A binder for the anti-sigma factor antagonist of a Solirubrobacterales bacterium faces a chemically mixed site, where helices bearing leucine and valine lie among charged side chains and partly acidic loops. Covering nonpolar surface is generally favorable, but stripping water from the neighboring polar groups has a cost that new interactions must repay.

Target sequence: MKATFACTHFAVRVSGGSDAMIEVSGELDIASVPAFEAAVRRLDLPRRRSAVLDLGRLVFIDATGLHALLDLQAECLDASIALTITPAPRNVQRVFELSGVDRLLDTSAPRRGNTP

The starting design is a 69-residue minibinder that meets this site mainly through its first and third helices.

Starting sequence: MRRRRREMSREEIREEIRRIRRRIDSIIEKVIERFPDEIEALRERFGEEAVQRYVLQLAALFELREEEQ

A model of the two together, with the target as the first chain:
Amino acid sequence: MKATFACTHFAVRVSGGSDAMIEVSGELDIASVPAFEAAVRRLDLPRRRSAVLDLGRLVFIDATGLHALLDLQAECLDASIALTITPAPRNVQRVFELSGVDRLLDTSAPRRGNTP
Amino acid sequence: MRRRRREMSREEIREEIRRIRRRIDSIIEKVIERFPDEIEALRERFGEEAVQRYVLQLAALFELREEEQ
């Protein structure tokens, strides 16, 4: 499965089978969040085993965009789907650090179910 | 005495999401309280979308954090 949703200065590509990929580029903000949400709906997350959210090409995010990322994490949690979020570019990472989203990014590493 | 594995539970993740949502709101309130003239000027010149777009960027630029206690 593969689909692209886009608007001015924003694109999201969704693809994959049991292991979904969500690739975001451009600006995730109040104007583009609807396209992001449409892409997530198209994936039909309950049919998936895992998802990767690739933020490597994301260049800007506002508060509406942050809430949309949190909504995705909550949806994956409710569906018992492992969500991996890749590192974002520096300017977006600073917003993540300010808001505390970076703690959720620590969960994007491969699952480790042990301590020494 | 050993602790359980260090994975976050589902409930811990839900709590972290709630904490982050509250923190976003708190930061926005702080920007508005600290820079009311600047925010109003931005709103009058470029509209409410511009305020929403840049409020967290302003917070990051001026290192506004929800400082502890």

All structures and binding effects described here are model predictions, and experiments might show something different. Each trial mutates the parent, meaning the best design so far, and its mutations are carried forward only if predicted binding improves.

## Trial 1

The I20T, A59G, A60L variant is predicted to bind the target better than the starting design. On binder helix 3, Ala60 only grazes the target's Leu98, whereas leucine rests against both Val95 and Leu98; the adjacent Gly59 has no lasting contact. On helix 1, Thr20 keeps isoleucine's contacts with target Leu70, Val101 and Leu104 but leaves Gly100, and binder Asp25 gains a hydrogen bond to target His67. Fuller nonpolar packing by Leu60 is a plausible cause, although no mutation is tested alone. This variant becomes the parent.

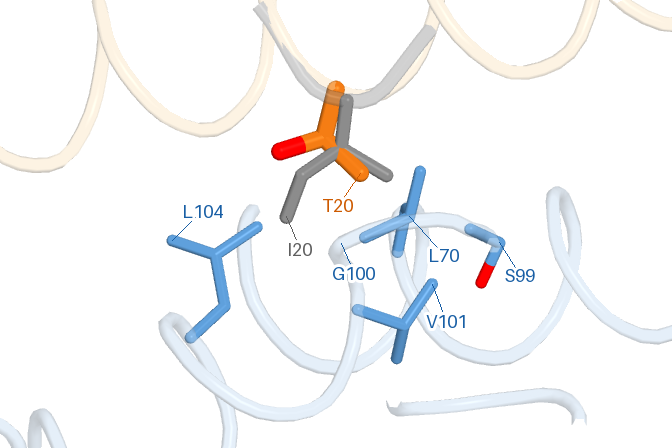
I20T beside target Leu70, Val101 and Leu104, with the old side chain in gray, the new one in orange and target residues in blue. Only one of the repeated predictions is pictured each time, with dashes for its possible hydrogen bonds; some don't hold up in repeat predictions, and the text doesn't count them.

## Trial 2

After I13Q and R53M, the predicted affinity is lower. Methionine at binder position 53, on helix 3, still lies against target Phe60 but cannot replace arginine's salt bridge to Glu27. On helix 1, Gln13 retains target Leu77 and loses Thr107. Either the missing charge or the reduced packing could be responsible, and the parent stands.

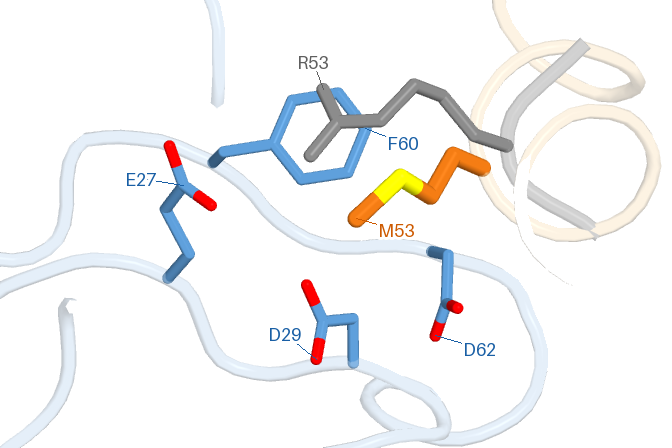
R53M with target Glu27, Asp29, Phe60 and Asp62.

## Trial 3

As I read the predictions, E49R with L64E is a gain for binding. Arg49 keeps the former glutamate's contact with target Ile30 and adds salt bridges to Glu27 and Asp29 in the same loop. Farther along helix 3, Leu64 only skims target Arg94 and Leu98, while Glu64 pairs with the arginine and leans on the leucine. Each mutation supplies a complementary charge, so both may contribute, and both pass into the new parent.

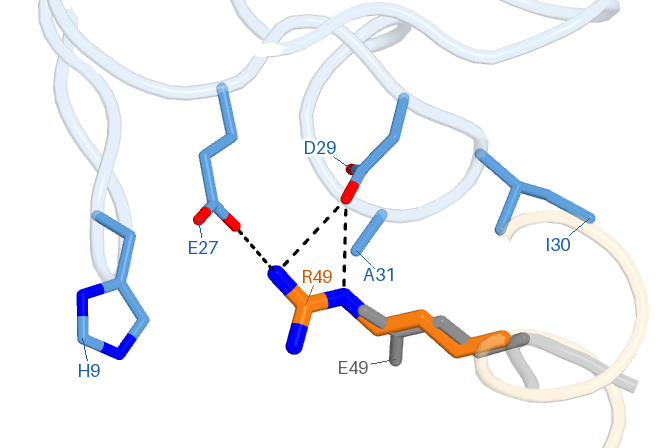
E49R with target Glu27, Asp29 and Ile30.

## Trial 4

For the I27P, E48G variant, modelled binding is far worse. The binder's Ile27 lightly brushes target Leu98 and Ser99, as its Glu48 does Ile30, and neither replacement holds a contact. Such marginal interactions hardly explain so large a loss. More probably, proline in helix 1 and flexible glycine in helix 3 unsettle the helices that position other side chains.

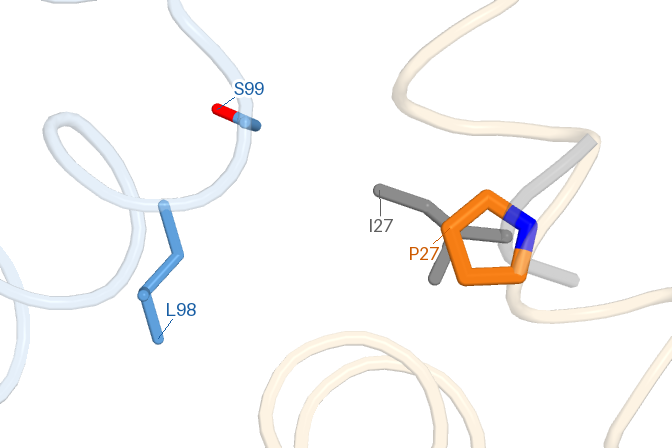
I27P with target Leu98 and Ser99.

## Trial 5

After I13V, D25T and Q57F, the computed affinity is lower. The smaller Val13 still reaches target Leu77, but Thr25 gives up aspartate's hydrogen bond to target His67. On helix 3, Phe57 loses even glutamine's faint contact with target Phe60. The hydrogen bond is the most visible loss, though its share is uncertain.

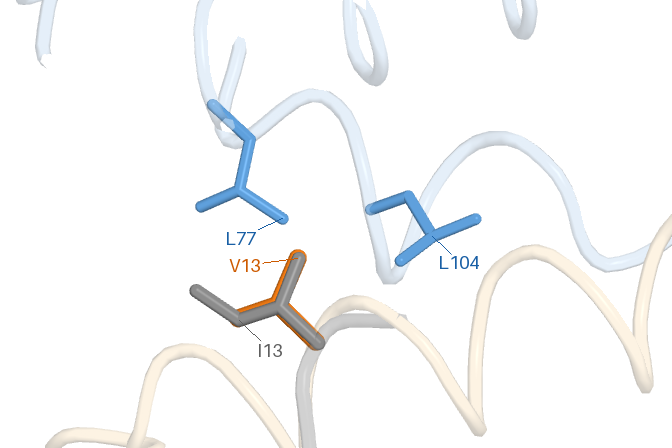
I13V with target Leu77 and Leu104.

## Trial 6

I take M1S, R6K and L61K together to be a non-event for predicted binding. Binder positions 1 and 61 have no persistent contact before or after mutation. In the binder's N-terminal loop, Lys6 drops arginine's salt bridge to target Asp106, which suggests that this pair contributes little. The parent is retained.

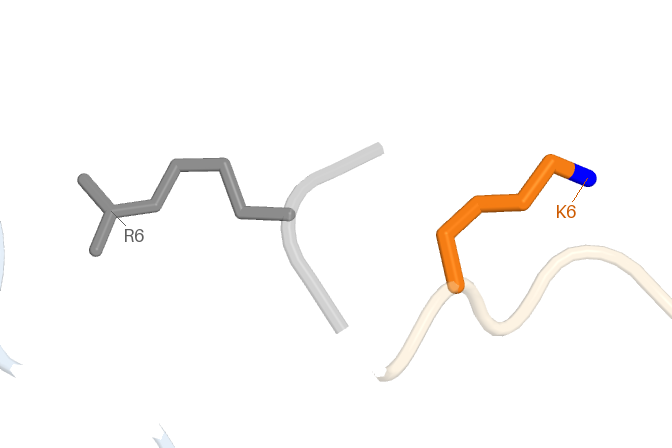
R6K, with the old binder laid onto the new pose and no target residue near enough to be drawn.

## Trial 7

The E16Y, R53Y variant is expected to bind far worse. On helix 1, Tyr16 trades a salt bridge with target Arg103 for packing against it and a hydrogen bond to the Gly100 backbone. The binder's Tyr53 stays on target Phe60 but forfeits the bridges to Glu27 and Asp29. Aromatic contact apparently cannot make up for the lost charge pairing.

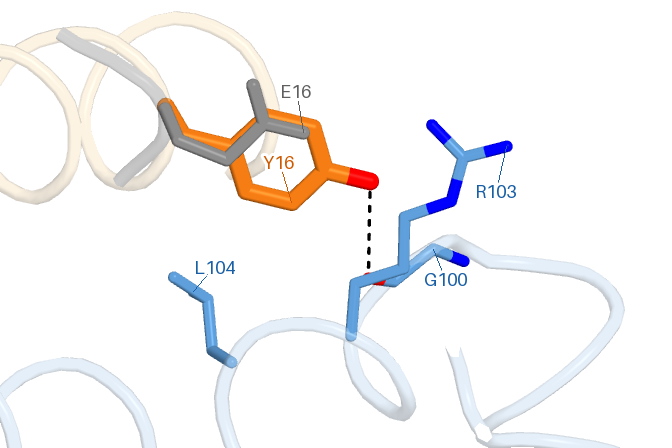
E16Y with target Gly100, Arg103 and Leu104.

## Trial 8

After I28W, L56Y and E64D, the predicted affinity is much lower. On helix 1, Trp28 loses isoleucine's contact with target Ala63. On helix 3, Tyr56 picks up that alanine while keeping target Asp62 and Leu66, and Asp64 preserves glutamate's partners. The contacts do not explain a loss this large, although the bulky rings may be hard to accommodate.

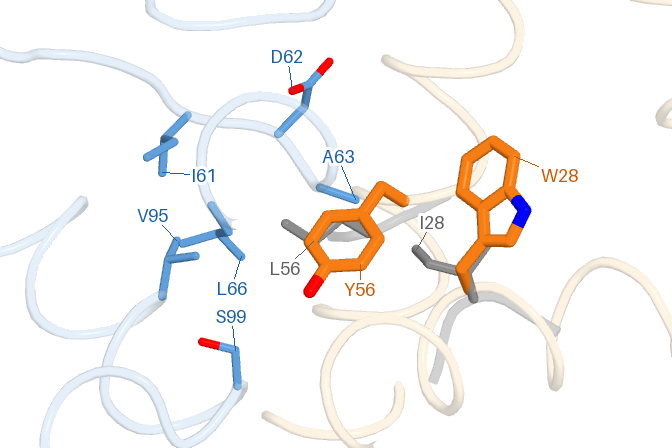
L56Y and I28W with target Asp62, Ala63 and Leu66.

## Trial 9

In my reading, R21E with D25Q is a loss for modelled binding. The parent's Arg21, on helix 1, lies across target His67 and Leu70 and forms a salt bridge with Asp71. Glutamate leaves Leu70 and brings a negative charge close to that aspartate, while binder Gln25 loses the hydrogen bond to target His67. Repulsion and the missing interactions probably act together.

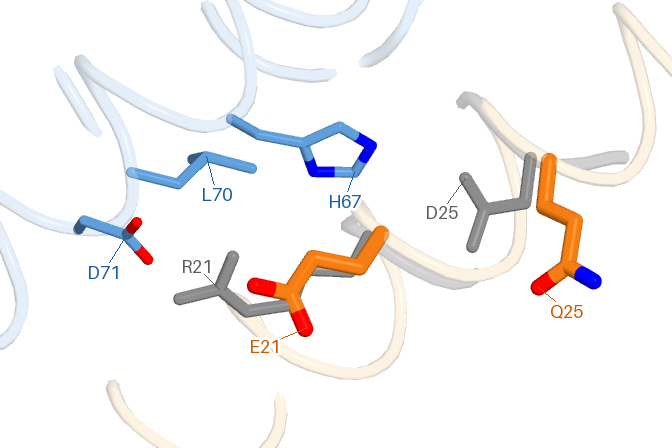
R21E and D25Q with target His67, Leu70 and Asp71.

## Trial 10

For the E48Y, R53Q variant, computed binding is far worse. Tyr48 loses only a glancing contact with target Ile30. The binder's Gln53 touches target Phe60 and Asp62 and hydrogen-bonds to Asp29, but arginine's salt bridges are gone. A neutral hydrogen bond seems a poor substitute beside this acidic loop.

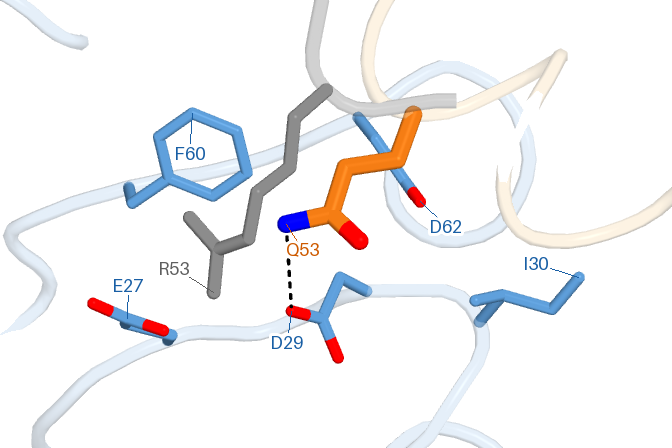
R53Q with target Glu27, Asp29, Phe60 and Asp62.

## Trial 11

After R14K, R49N and R53E, the expected affinity falls sharply. On helix 1, Lys14 keeps target Leu77 but loses the salt bridge to Asp78. On helix 3, Asn49 retains only target Ile30, and Glu53 sets a like charge near target Asp29. The acidic loop is thus left without its positive partners, a likely source of the penalty.

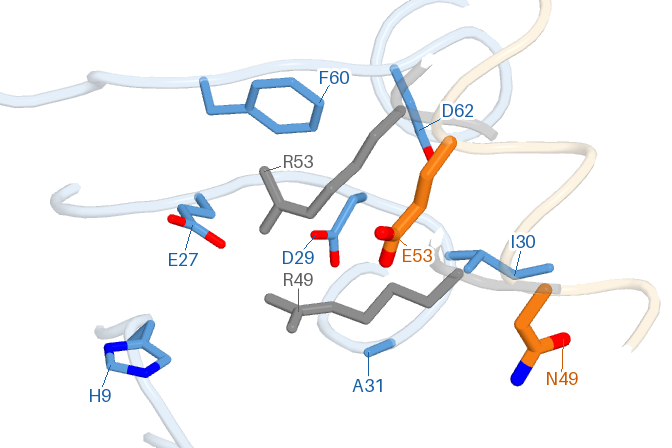
R49N and R53E with target Glu27, Asp29, Ile30 and Phe60.

## Trial 12

I see I28K, R53Y and E64S together as a large loss for predicted binding. Lys28 still touches target Ala63, but puts a charge where the parent is nonpolar. Tyr53 again keeps target Phe60 without the bridges to the acidic loop. Ser64 leaves target Leu98 and holds Arg94 by a hydrogen bond in place of a salt bridge. Weaker charge pairing along helix 3 would fit this outcome.

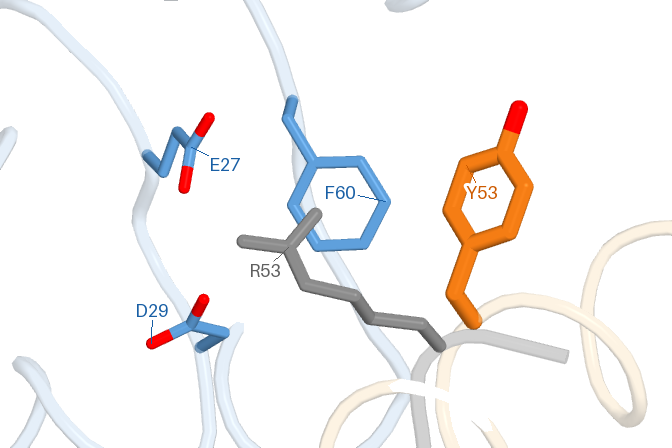
R53Y with target Glu27, Asp29 and Phe60.

## Trial 13

The T20I, R53K, E64L variant is predicted to bind worse. Lys53 preserves the salt bridges to target Glu27 and Asp29, which may limit the damage. The other mutations restore starting residues: Ile20 regains target Gly100, while Leu64 gives up the bridge to target Arg94. Binder Glu16 also parts from target Arg103, so the loss cannot be assigned to one position.

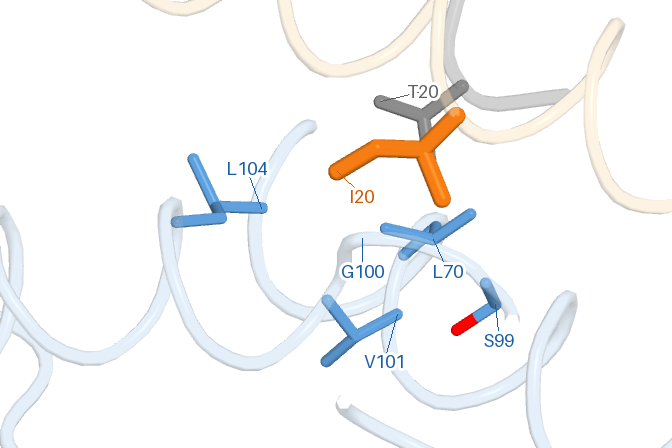
T20I with target Leu70, Gly100, Val101 and Leu104.

## Trial 14

After T20N, Q52K and E64M, the modelled affinity is much lower. Asn20, lacking threonine's methyl group, loses target Leu104. On helix 3, Lys52 keeps target Ile30 but leaves Asp62, and Met64 rests on target Leu98 with no charge to offer Arg94. The losses in packing and charge pairing may add up.

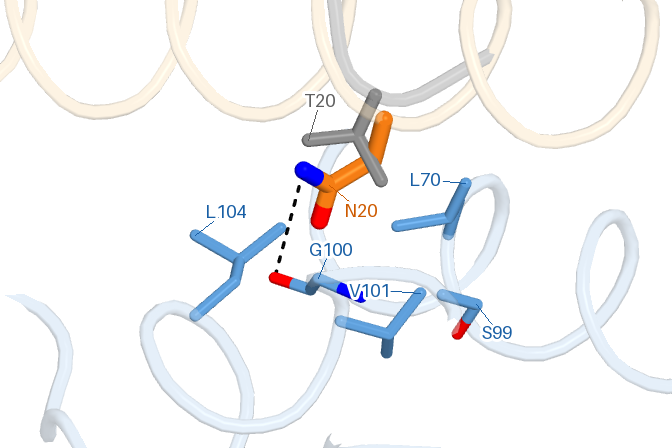
T20N with target Leu70, Val101 and Leu104.

## Trial 15

To my eye, Q52V with E64H is a loss for computed binding. The shorter Val52 keeps target Asp62 but no longer reaches Ile30. His64 stays against target Leu98 and replaces the salt bridge to Arg94 with a hydrogen bond. Histidine is usually neutral, so the result is consistent with a preference for an acid here.

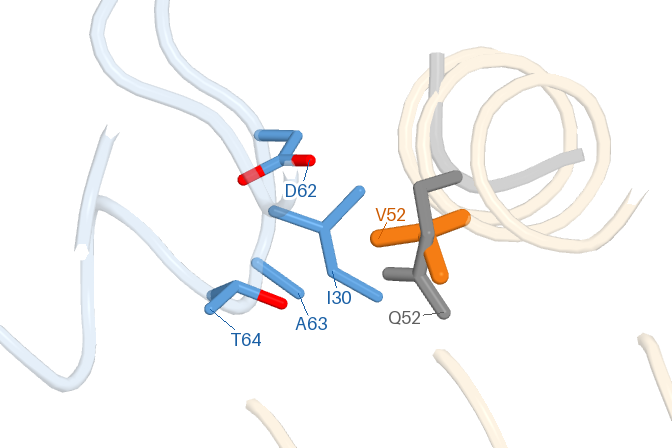
Q52V with target Ile30 and Asp62.

## Trial 16

The R14F, R21H variant is predicted to bind about as well as the parent. These helix 1 positions give up their salt bridges, to target Asp78 and Asp71 respectively. However, Phe14 spreads over target Ala74, Leu77 and Asp78, while His21 keeps arginine's packing and hydrogen-bonds to target His67 and Asp71. The new interactions appear to compensate, but without a gain the parent stays.

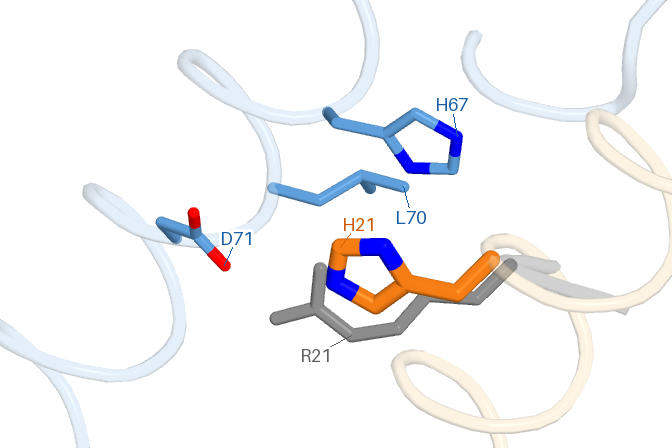
R21H with target His67, Leu70 and Asp71.

## Trial 17

After R14Q, I17L and R53N, the predicted affinity is far lower. On helix 1, Gln14 loses the bridge to target Asp78, and Leu17 exchanges target Gln73 for Leu70. Asn53 retains only target Phe60, and the unchanged binder Arg49 also loses its bridge to target Glu27. Disruption at the acidic loop is again a likely contributor.

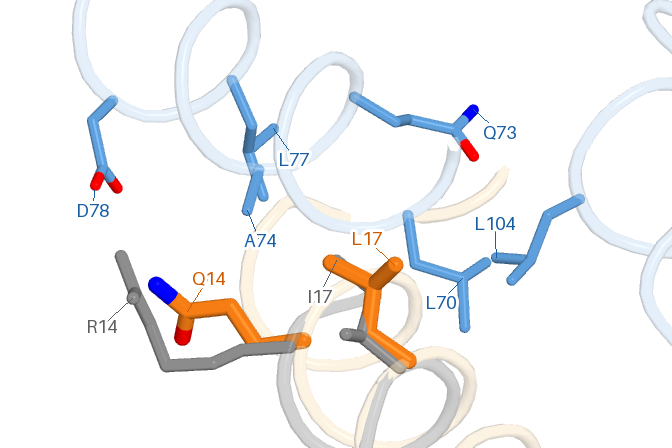
I17L and R14Q with target Leu70, Gln73, Leu77 and Asp78.

## The resulting interface

The best design is the parent established in trial 3, which carries I20T, E49R, A59G, A60L and L64E. It is predicted to bind far better than the starting design, and its interface is modelled with confidence.

Final sequence: MRRRRREMSREEIREEIRRTRRRIDSIIEKVIERFPDEIEALRERFGERAVQRYVLQLGLLFEEREEEQ

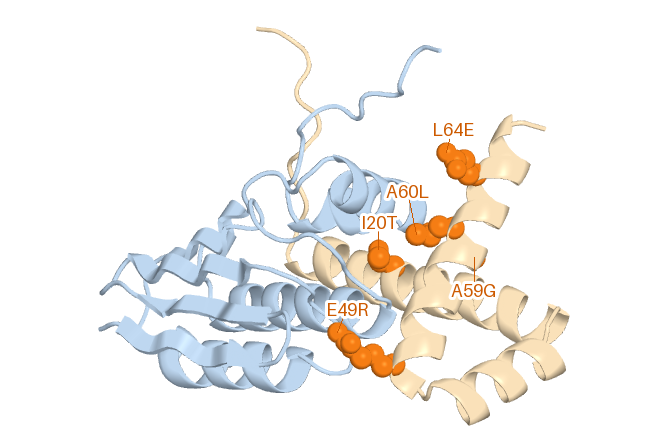
The final complex, with the target in pale blue, the binder in pale orange and side chains that differ from the start as orange spheres.

The predictions favor a largely nonpolar center flanked by complementary charges. On binder helix 1, Ile13, Ile17, Thr20, Ile24 and Ile28 provide compact side chains for a target surface that includes Ala63, Leu66, Leu70, Leu77 and Leu104. On helix 3, Leu56 covers target Leu66, and Leu60 covers target Val95 and Leu98.

Around this center, the favored design offers arginines at positions 49 and 53 to target Glu27 and Asp29, glutamate at 64 to target Arg94, and hydrogen-bonding or charged groups at 21 and 25 to target His67 and Asp71. Every variant that replaces binder Arg53 or Glu64 fares worse, although always in the company of other mutations. The salt bridges from binder positions 6, 14 and 21 appear more replaceable. The predictions argue against placing acids opposite the target's acids, neutralizing the charged contacts of helix 3, introducing proline into helix 1, or putting large aromatic residues at positions 28 and 56 together.